Mutating a minibinder against a DUF3299 domain-containing protein

The surface covered by the binder combined a helical patch, rich in aromatic and aliphatic side chains, with flanking loops, one acidic and another rich in proline. It belonged to a DUF3299 domain-containing protein from Burkholderiales.

Target sequence: MPASASLLTRRRWFQCSTAALMGMNASWLHAASFEKLDWEALVPADWDPMQSFSNLQDLANLPDTDPRVAKLYEQMRKVWDEAPTVAALEGKNIRIPGYVVPLEGDRQGMSEFLLVPYFGACIHSPPPPANQIIHVTTSKPVRGFESMSAVWVSGRLGLNRKHSEMGVSGYLLQAEKVQAYKE

Starting binder, three helices and 73 residues: MEIKYFLEKAQKFKNNREIYFIFMMSILDIYILEQELQNPDLSPEERARIEEELEEEIQKLEEFFEMMEAAQQ

Modelled complex:
């Protein structure tokens, strides 16, 4: 398993505090009942992309011009963009923290964005693998968040591979709530 | 630009395989742009565009190193 470099979270116990044990007033509590998911859980246990690229250290010996480098880069991108997803996660109600990469919005706010596990992803570096990028959609634009804002996103997770200029996401999260990450 | 400088800097992250892989892709982007600039047949407009892109990629990579170094603390 590749180790995640997530700066947002340590694994935390999701506290279950339910009034539902006491009665029928469950509508708001059900909407807030999202299981915290770690970014590591999005990666299939048997996926090891580094196996195909064990000799990256040899890049130090590159001549000034080598036409093979463009093909190597394309192969690395392909492995990342085709990164497999975890089928069992389809349809789960989750919450996950990450950094915002805006995709779509207007004066009313942001309606589509990518969520990524570390600061700078997609903006200051090539994108993470597709299983470490979540395409988030909101039914109403959200305000108060900009590029690289740290947020919690709560919603229904699905498997959906989508290409954008900022990267390839392997998951779609139909957000019910986007809120600032505290600390 | 000497990619050897960036390759040496990336070594401190080799134990984080995902981040290391991403550094390698960033370094290859720079290599490819520098290689394109070796083409003597580039028009002045094409050369200017590639030089601007190269400067942007170098700046992004340097900022990314700073971000990842800060994250290790």
């Amino acid at each position: 398993m590749p180790a995640s470099a997530s700066l947002l979270t340590r694994r935390r116990w999701f506290q279950c505090s339910t009034a539902a044990l006491m009665g029928m007033n469950a509508s708001w509590l059900h909407a807030a009942s999202f299981e915290k998911l770690d970014w590591e859980a999005l990666v299939p246990a048997d996926w090891d992309p580094m196996q195909s690229f064990s000799n990256l250290q040899d890049l130090a010996n590159l001549p000034d011009t080598d036409p093979r480098v463009a093909k190597l880069y394309e192969q690395m991108r392909k492995v990342w963009d085709e990164a497999p997803t975890v089928a069992a996660l389809e349809g789960k109600n989750i919450r996950i923290p990450g950094y915002v990469v805006p995709l779509e919005g207007d004066r009313q706010g942001m309606s589509e964005f990518l969520l990524v596990p570390y600061f700078g992803a997609c903006i200051h570096s090539p994108p993470p693998p597709a299983n470490q990028i979540i395409h988030v959609t909101t039914s109403k634009p959200v305000r108060g968040f900009e590029s690289m804002s740290a947020v919690w996103v709560s919603g229904r997770l699905g498997l959906n591979r989508k290409h954008s200029e900022m990267g390839v996401s392997g998951y779609l999260l139909q957000a019910e709530k986007v809120q600032a990450y505290k600390e | 630009m000497e990619i050897k400088y960036f390759l040496e800097k990336a070594q401190k992250f080799k134990n984080n395989r995902e981040i290391y892989f991403i550094f390698m892709m960033s370094i290859l982007d720079i290599y490819i742009l520098e290689q394109e600039l070796q083409n003597p047949d580039l028009s002045p407009e094409e050369r200017a565009r590639i030089e601007e892109e190269l400067e942007e990629e170098i700046q992004k990579l340097e900022e990314f190193f700073e971000m990842m170094e800060a994250a290790q603390q």

All structures and binding changes here were computed, not measured. A script chose the mutations, applying each candidate's set to the best binder so far, called the template.

1. Gln35 to Ser, Lys60 to Gly and Ala71 to Lys yielded a binder predicted to be looser. In the template, Gln35 on the second helix had hydrogen-bonded to the backbone of target Asp66. On the third, Lys60 had rested against target His124, while Ala71 had no steady partner. The candidate could not be placed reliably, leaving the cause uncertain.

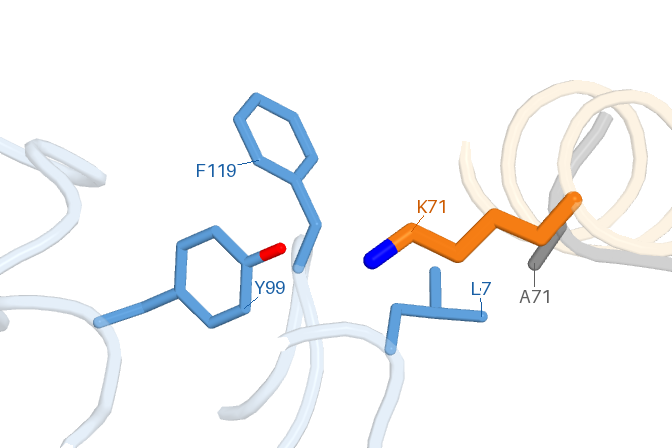
Ala71 to Lys, overlaid on the template's pose, with the old side chain gray, the new one orange and target Leu7, Tyr99 and Phe119 blue. In every panel, a dashed line is a polar contact in that particular model; the text goes by what most predictions agree on, which may be fewer bonds.

2. Checked in silico, Phe21 to Met with Glu63 to Leu looked like a downgrade. Met21, on the second helix, kept the ring's hydrophobic partners, target Met50, Phe53, Met76 and Trp80, but a flexible chain may have filled the space less well. Leu63 still touched target His124 but could not supply glutamate's hydrogen bond.

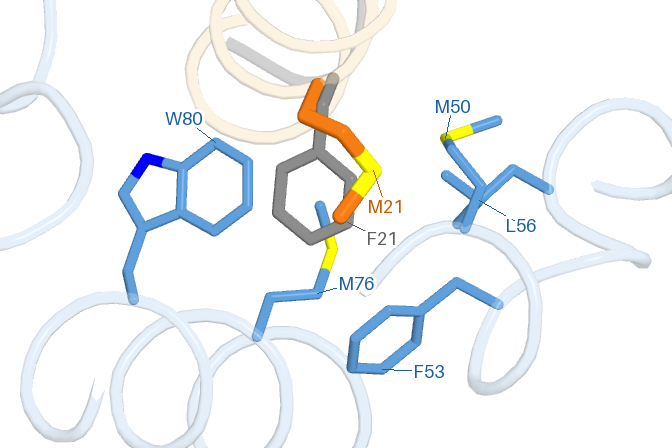
Phe21 to Met among target Met50, Phe53, Met76 and Trp80.

3. If tested, Gln11 to Pro, Gln38 to Arg and Phe64 to Ser were expected to finish far behind the template. No dependable pose emerged. Both glutamines had only grazed the target, whereas Phe64 had lain against target Tyr118, His124 and Ser125. Losing that ring, or putting proline into the first helix, could have been responsible.

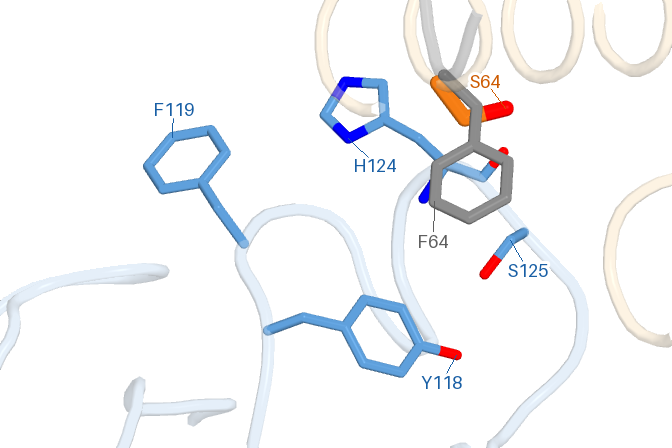
Phe64 to Ser, overlaid on the template's pose, near target Tyr118, His124 and Ser125.

4. Tyr31 to Lys with Gln35 to Ala gave a predicted gain in affinity. Both faced the target's acidic loop from the second helix. Tyrosine had bonded to the backbone of target Pro63, Asp64 and Asp66; lysine reached that of Ala60 and Leu62 and formed a salt bridge with Asp64, plausibly a better chemical match. Ala35 gave up glutamine's hydrogen bond but nestled against target Asp64 and Thr65. This candidate became the template.

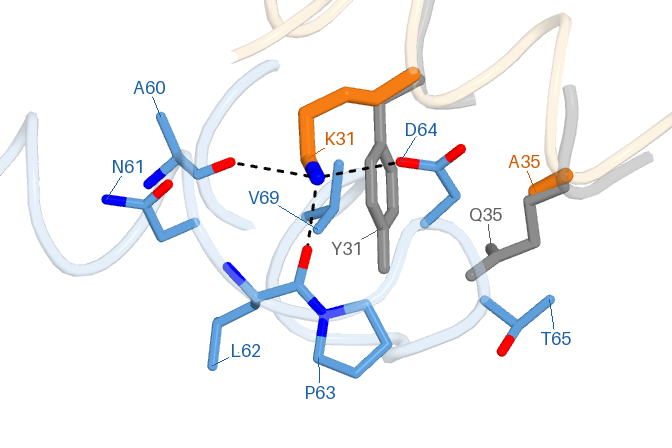
Tyr31 to Lys and Gln35 to Ala beside target Ala60, Leu62, Asp64 and Thr65.

5. My read on Leu7 to Phe with Ile32 to Phe was a probable large loss in affinity. Leu7, on the first helix, had touched target Ala60, and Ile32 had met target Ala70 and Tyr73. The rings may have been too bulky, but without a trustworthy pose that remained a guess.

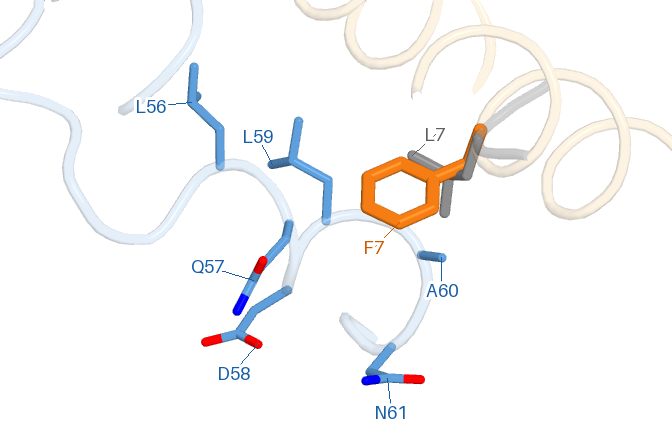
Leu7 to Phe near target Leu56, Gln57, Leu59 and Ala60.

6. Glu18 to Asn, Ala35 to Leu and Met67 to Phe produced a much looser binder in the model. Asn18 lost glutamate's contacts with target Pro129 and Gln132, and Phe67 kept target Phe119 but lost His124. Leu35 traded target Thr65 for Val69, while binder Lys31 came away from target Ala60, perhaps because leucine crowded the loop.

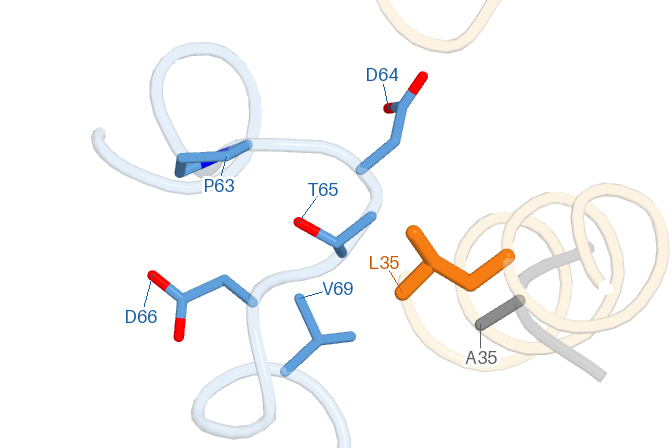
Ala35 to Leu beside target Asp64, Thr65 and Val69.

7. On computation, Glu18 to Met, Met25 to Leu and Glu34 to Arg, all on the second helix, looked like an upgrade. Met18 reached target Val43, Trp47 and Trp80, nonpolar company better suited to methionine. Leu25 kept most of its predecessor's packing, losing target Pro126. Arg34 replaced a like-charge approach to target Asp64 with a salt bridge. Their separate contributions were unknown, and all three entered the template.

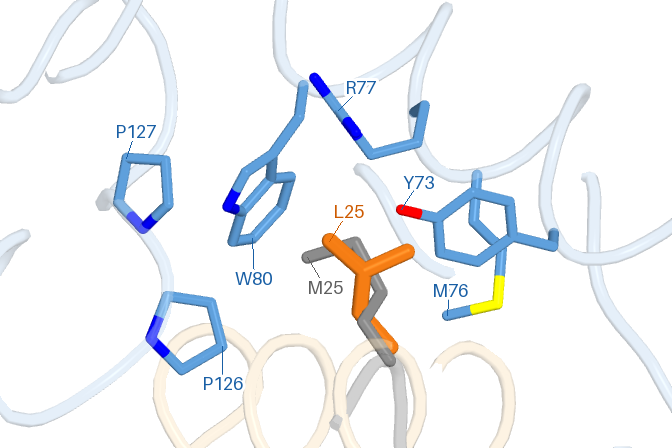
Met25 to Leu against target Tyr73, Met76, Arg77 and Trp80.

8. Lys31 to Tyr with Leu61 to Met was predicted to come out far behind the template. The restored tyrosine bonded to the backbone of target Leu59, forfeiting lysine's bonds to Ala60 and Leu62 and its salt bridge with Asp64. Met61, on the third helix, merely brushed target His124, so position 31 seemed the likelier cause.

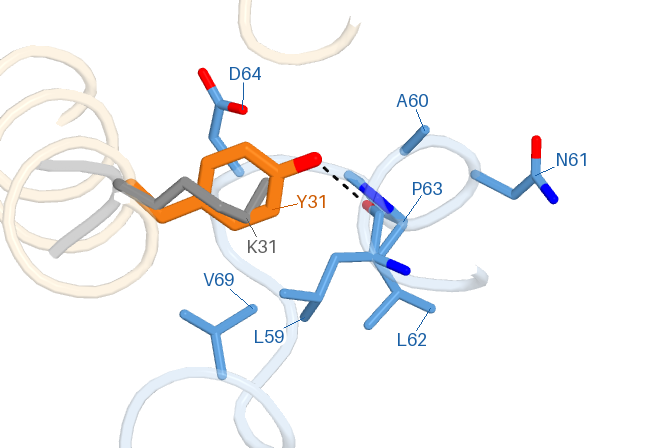
Lys31 to Tyr near target Leu59, Ala60, Leu62 and Asp64.

9. Ile22 to Gln, Ser26 to Asn and Asp29 to Tyr raised the predicted affinity. These second-helix positions faced the proline-rich loop and its neighbors. Where isoleucine had only packed, Gln22 hydrogen-bonded to target Trp80 and the backbone of Pro127. Asn26 stayed against target Pro126, and Tyr29 added that proline to its contact with target Tyr73. Aromatic rings pack well on proline, which may have helped. The trio was carried forward.

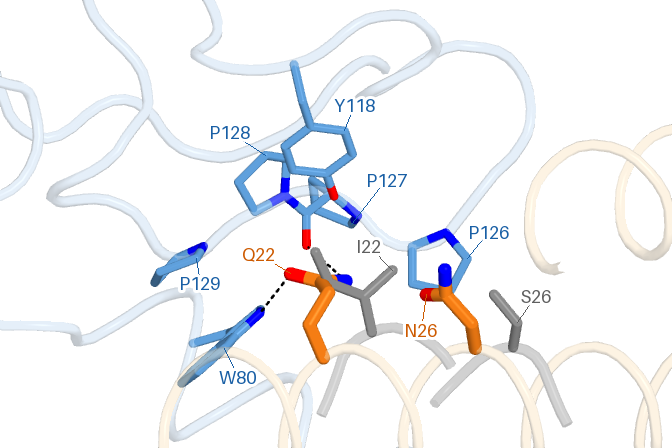
Ile22 to Gln and Ser26 to Asn beside target Trp80, Pro126 and Pro127.

10. For Arg17 to Pro with Phe64 to Tyr, the prediction suggested no real difference. Pro17 exchanged a salt bridge with target Asp48 for packing on Pro49, and was perhaps tolerated because it sat near the start of its helix. Tyr64 met target Tyr118 as phenylalanine had. The template stayed unchanged.

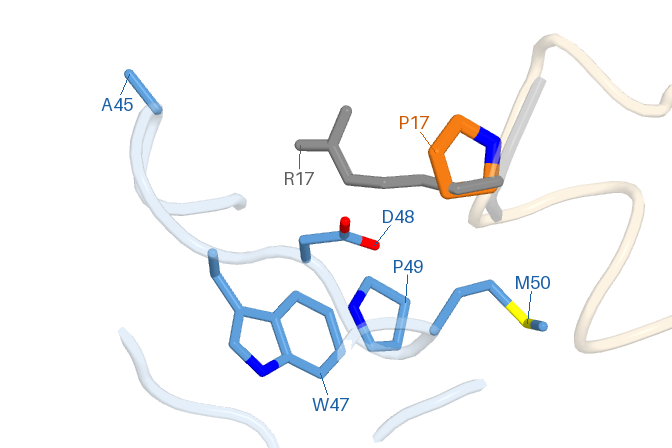
Arg17 to Pro near target Asp48, Pro49 and Met50.

11. Applying Met18 to Arg and Lys31 to Asn loosened the modelled binding. Arg18 found a salt bridge with target Glu40 but left Trp80 and Pro129. The shorter, neutral Asn31 retained only target Val69, losing the backbone bonds and the pairing with Asp64. The new salt bridge apparently could not offset these losses.

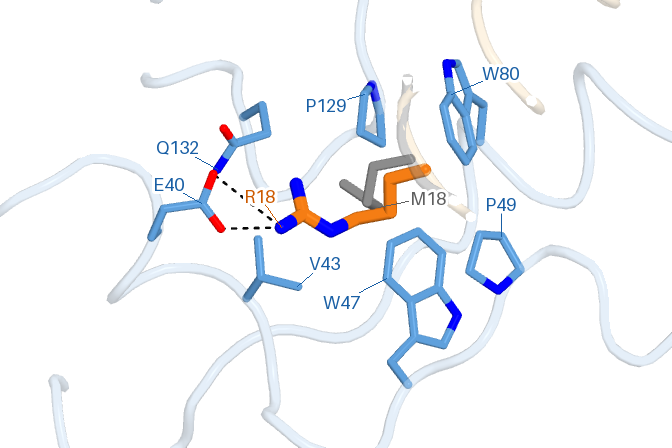
Met18 to Arg among target Glu40, Trp47, Trp80 and Pro129.

12. In silico, Gln38 to Leu with Glu53 to Asp looked like a wash. Position 38 skimmed target Thr65 before and after, while shortening position 53 removed only a faint contact with target His124. Both seemed too peripheral to matter, and neither mutation was kept.

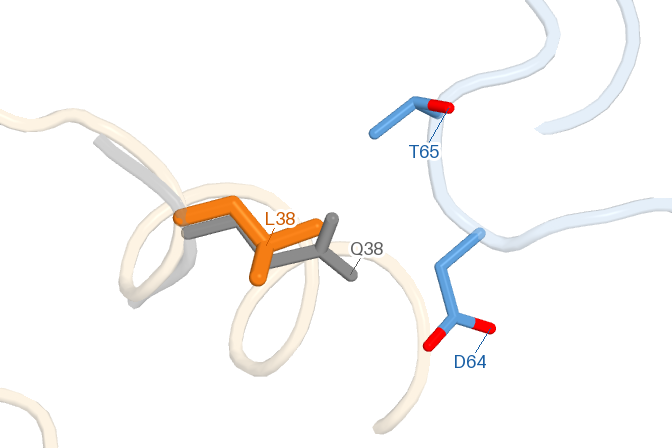
Gln38 to Leu near target Asp64 and Thr65.

13. Arg34 to Lys with Glu53 to Asn was expected to test level with the template, which was retained. Asn53 had no lasting target partner. Lys34 still touched target Asp64 but without the salt bridge, suggesting that this pairing was dispensable, and that removing glutamate's repulsion may have counted for more in candidate 7.

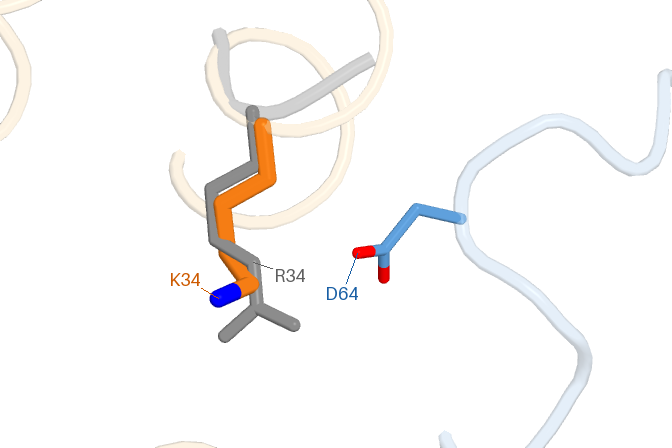
Arg34 to Lys beside target Asp64.

14. Phe21 to Arg, Tyr29 to His and Ala70 to Ser brought a predicted loss in affinity. Arg21 bonded to the backbone of target Pro49 but lost Val79 and placed a charge among hydrophobic side chains, probably a poor exchange. His29 kept tyrosine's partners, and position 70 remained clear of the target. As in candidate 2, replacing Phe21 accompanied a decline, though never as the sole mutation.

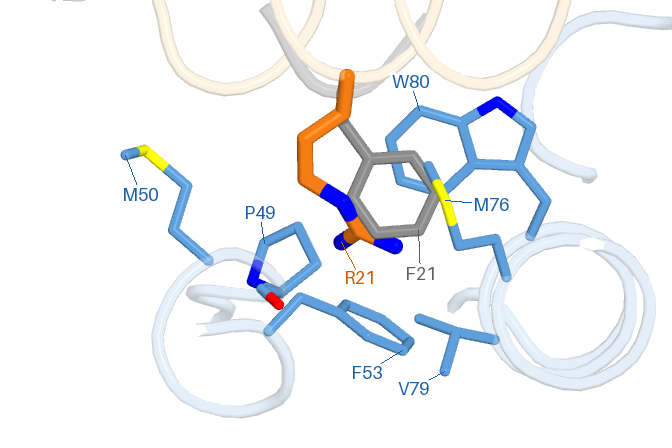
Phe21 to Arg among target Pro49, Met50, Phe53, Val79 and Trp80.

15. I read the prediction for Met24 to Pro, Leu28 to Trp and Tyr29 to Leu as a large drop in affinity. The pose shifted. Pro24 and Trp28 touched additional target residues, including Met76, but Leu29 lost target Tyr73, and binder Arg17 parted from target Asp48. A mid-helix proline and an oversized ring could each have disturbed the fit, despite the wider contact.

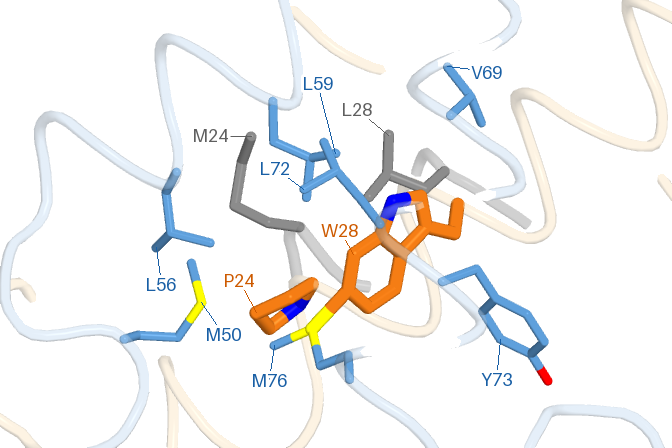
Leu28 to Trp and Met24 to Pro against target Leu56, Leu72, Tyr73 and Met76.

16. Phe64 to Tyr, Met67 to Gln and Ala71 to Lys, all on the third helix, yielded a binder computed to be equivalent to the template. Tyr64 stayed on target Tyr118, and Gln67 added a backbone hydrogen bond to target Phe119 without evident benefit. Lys71 found no steady partner, making it a less likely culprit in candidate 1. None was adopted.

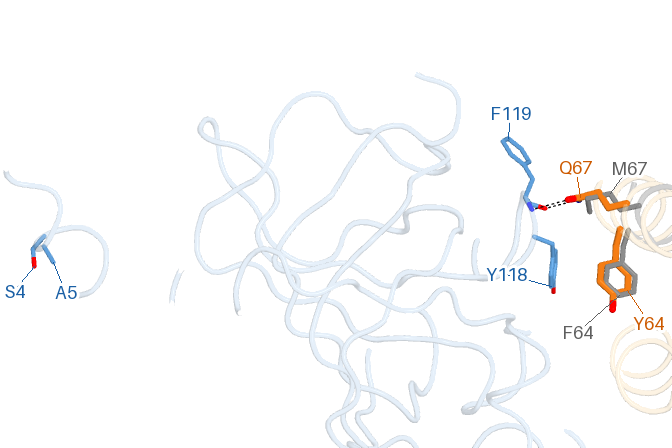
Met67 to Gln and Phe64 to Tyr beside target Tyr118 and Phe119.

The best design was candidate 9, which also carried the mutations of candidates 4 and 7. It was predicted to bind far better than the start, with a confidently modelled interface.

Final binder: MEIKYFLEKAQKFKNNRMIYFQFMLNILYIKILRAELQNPDLSPEERARIEEELEEEIQKLEEFFEMMEAAQQ

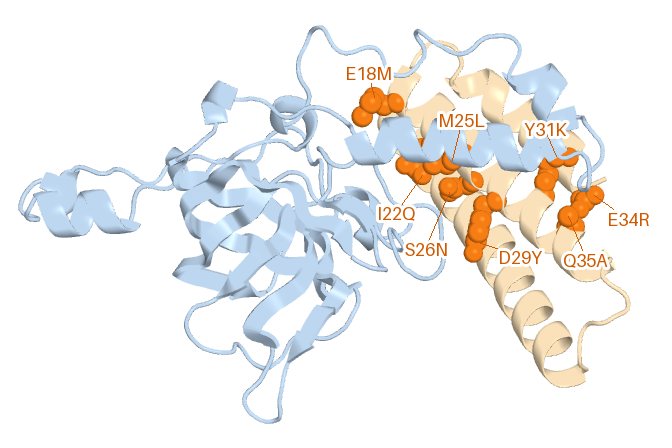
The final complex, with the target pale blue, the binder pale orange and side chains differing from the start as orange spheres.

The predictions favored a binder anchored by its second helix, although grouped mutations left individual roles inferred. Its nonpolar face used Met18, Phe21, Leu25, Leu28 and Ile32 to cover the target's hydrophobic patch around Tyr73, Met76 and Trp80. Toward the target's acidic loop, they favored a long, positive Lys31, a small Ala35, and arginine or lysine at 34. Toward the proline-rich loop, they favored a hydrogen-bonding Gln22 and an aromatic Tyr29, accompanied by Asn26. On the third helix, either phenylalanine or tyrosine at 64 served against target Tyr118, while binder positions 38 and 53 tolerated the changes tried.

The changes to avoid, judging from the candidates predicted to be weaker, were replacing Phe21 or Lys31, adding bulk at 7, 28, 32 or 35, shrinking Phe64 to serine, and putting proline in the middle of a helix.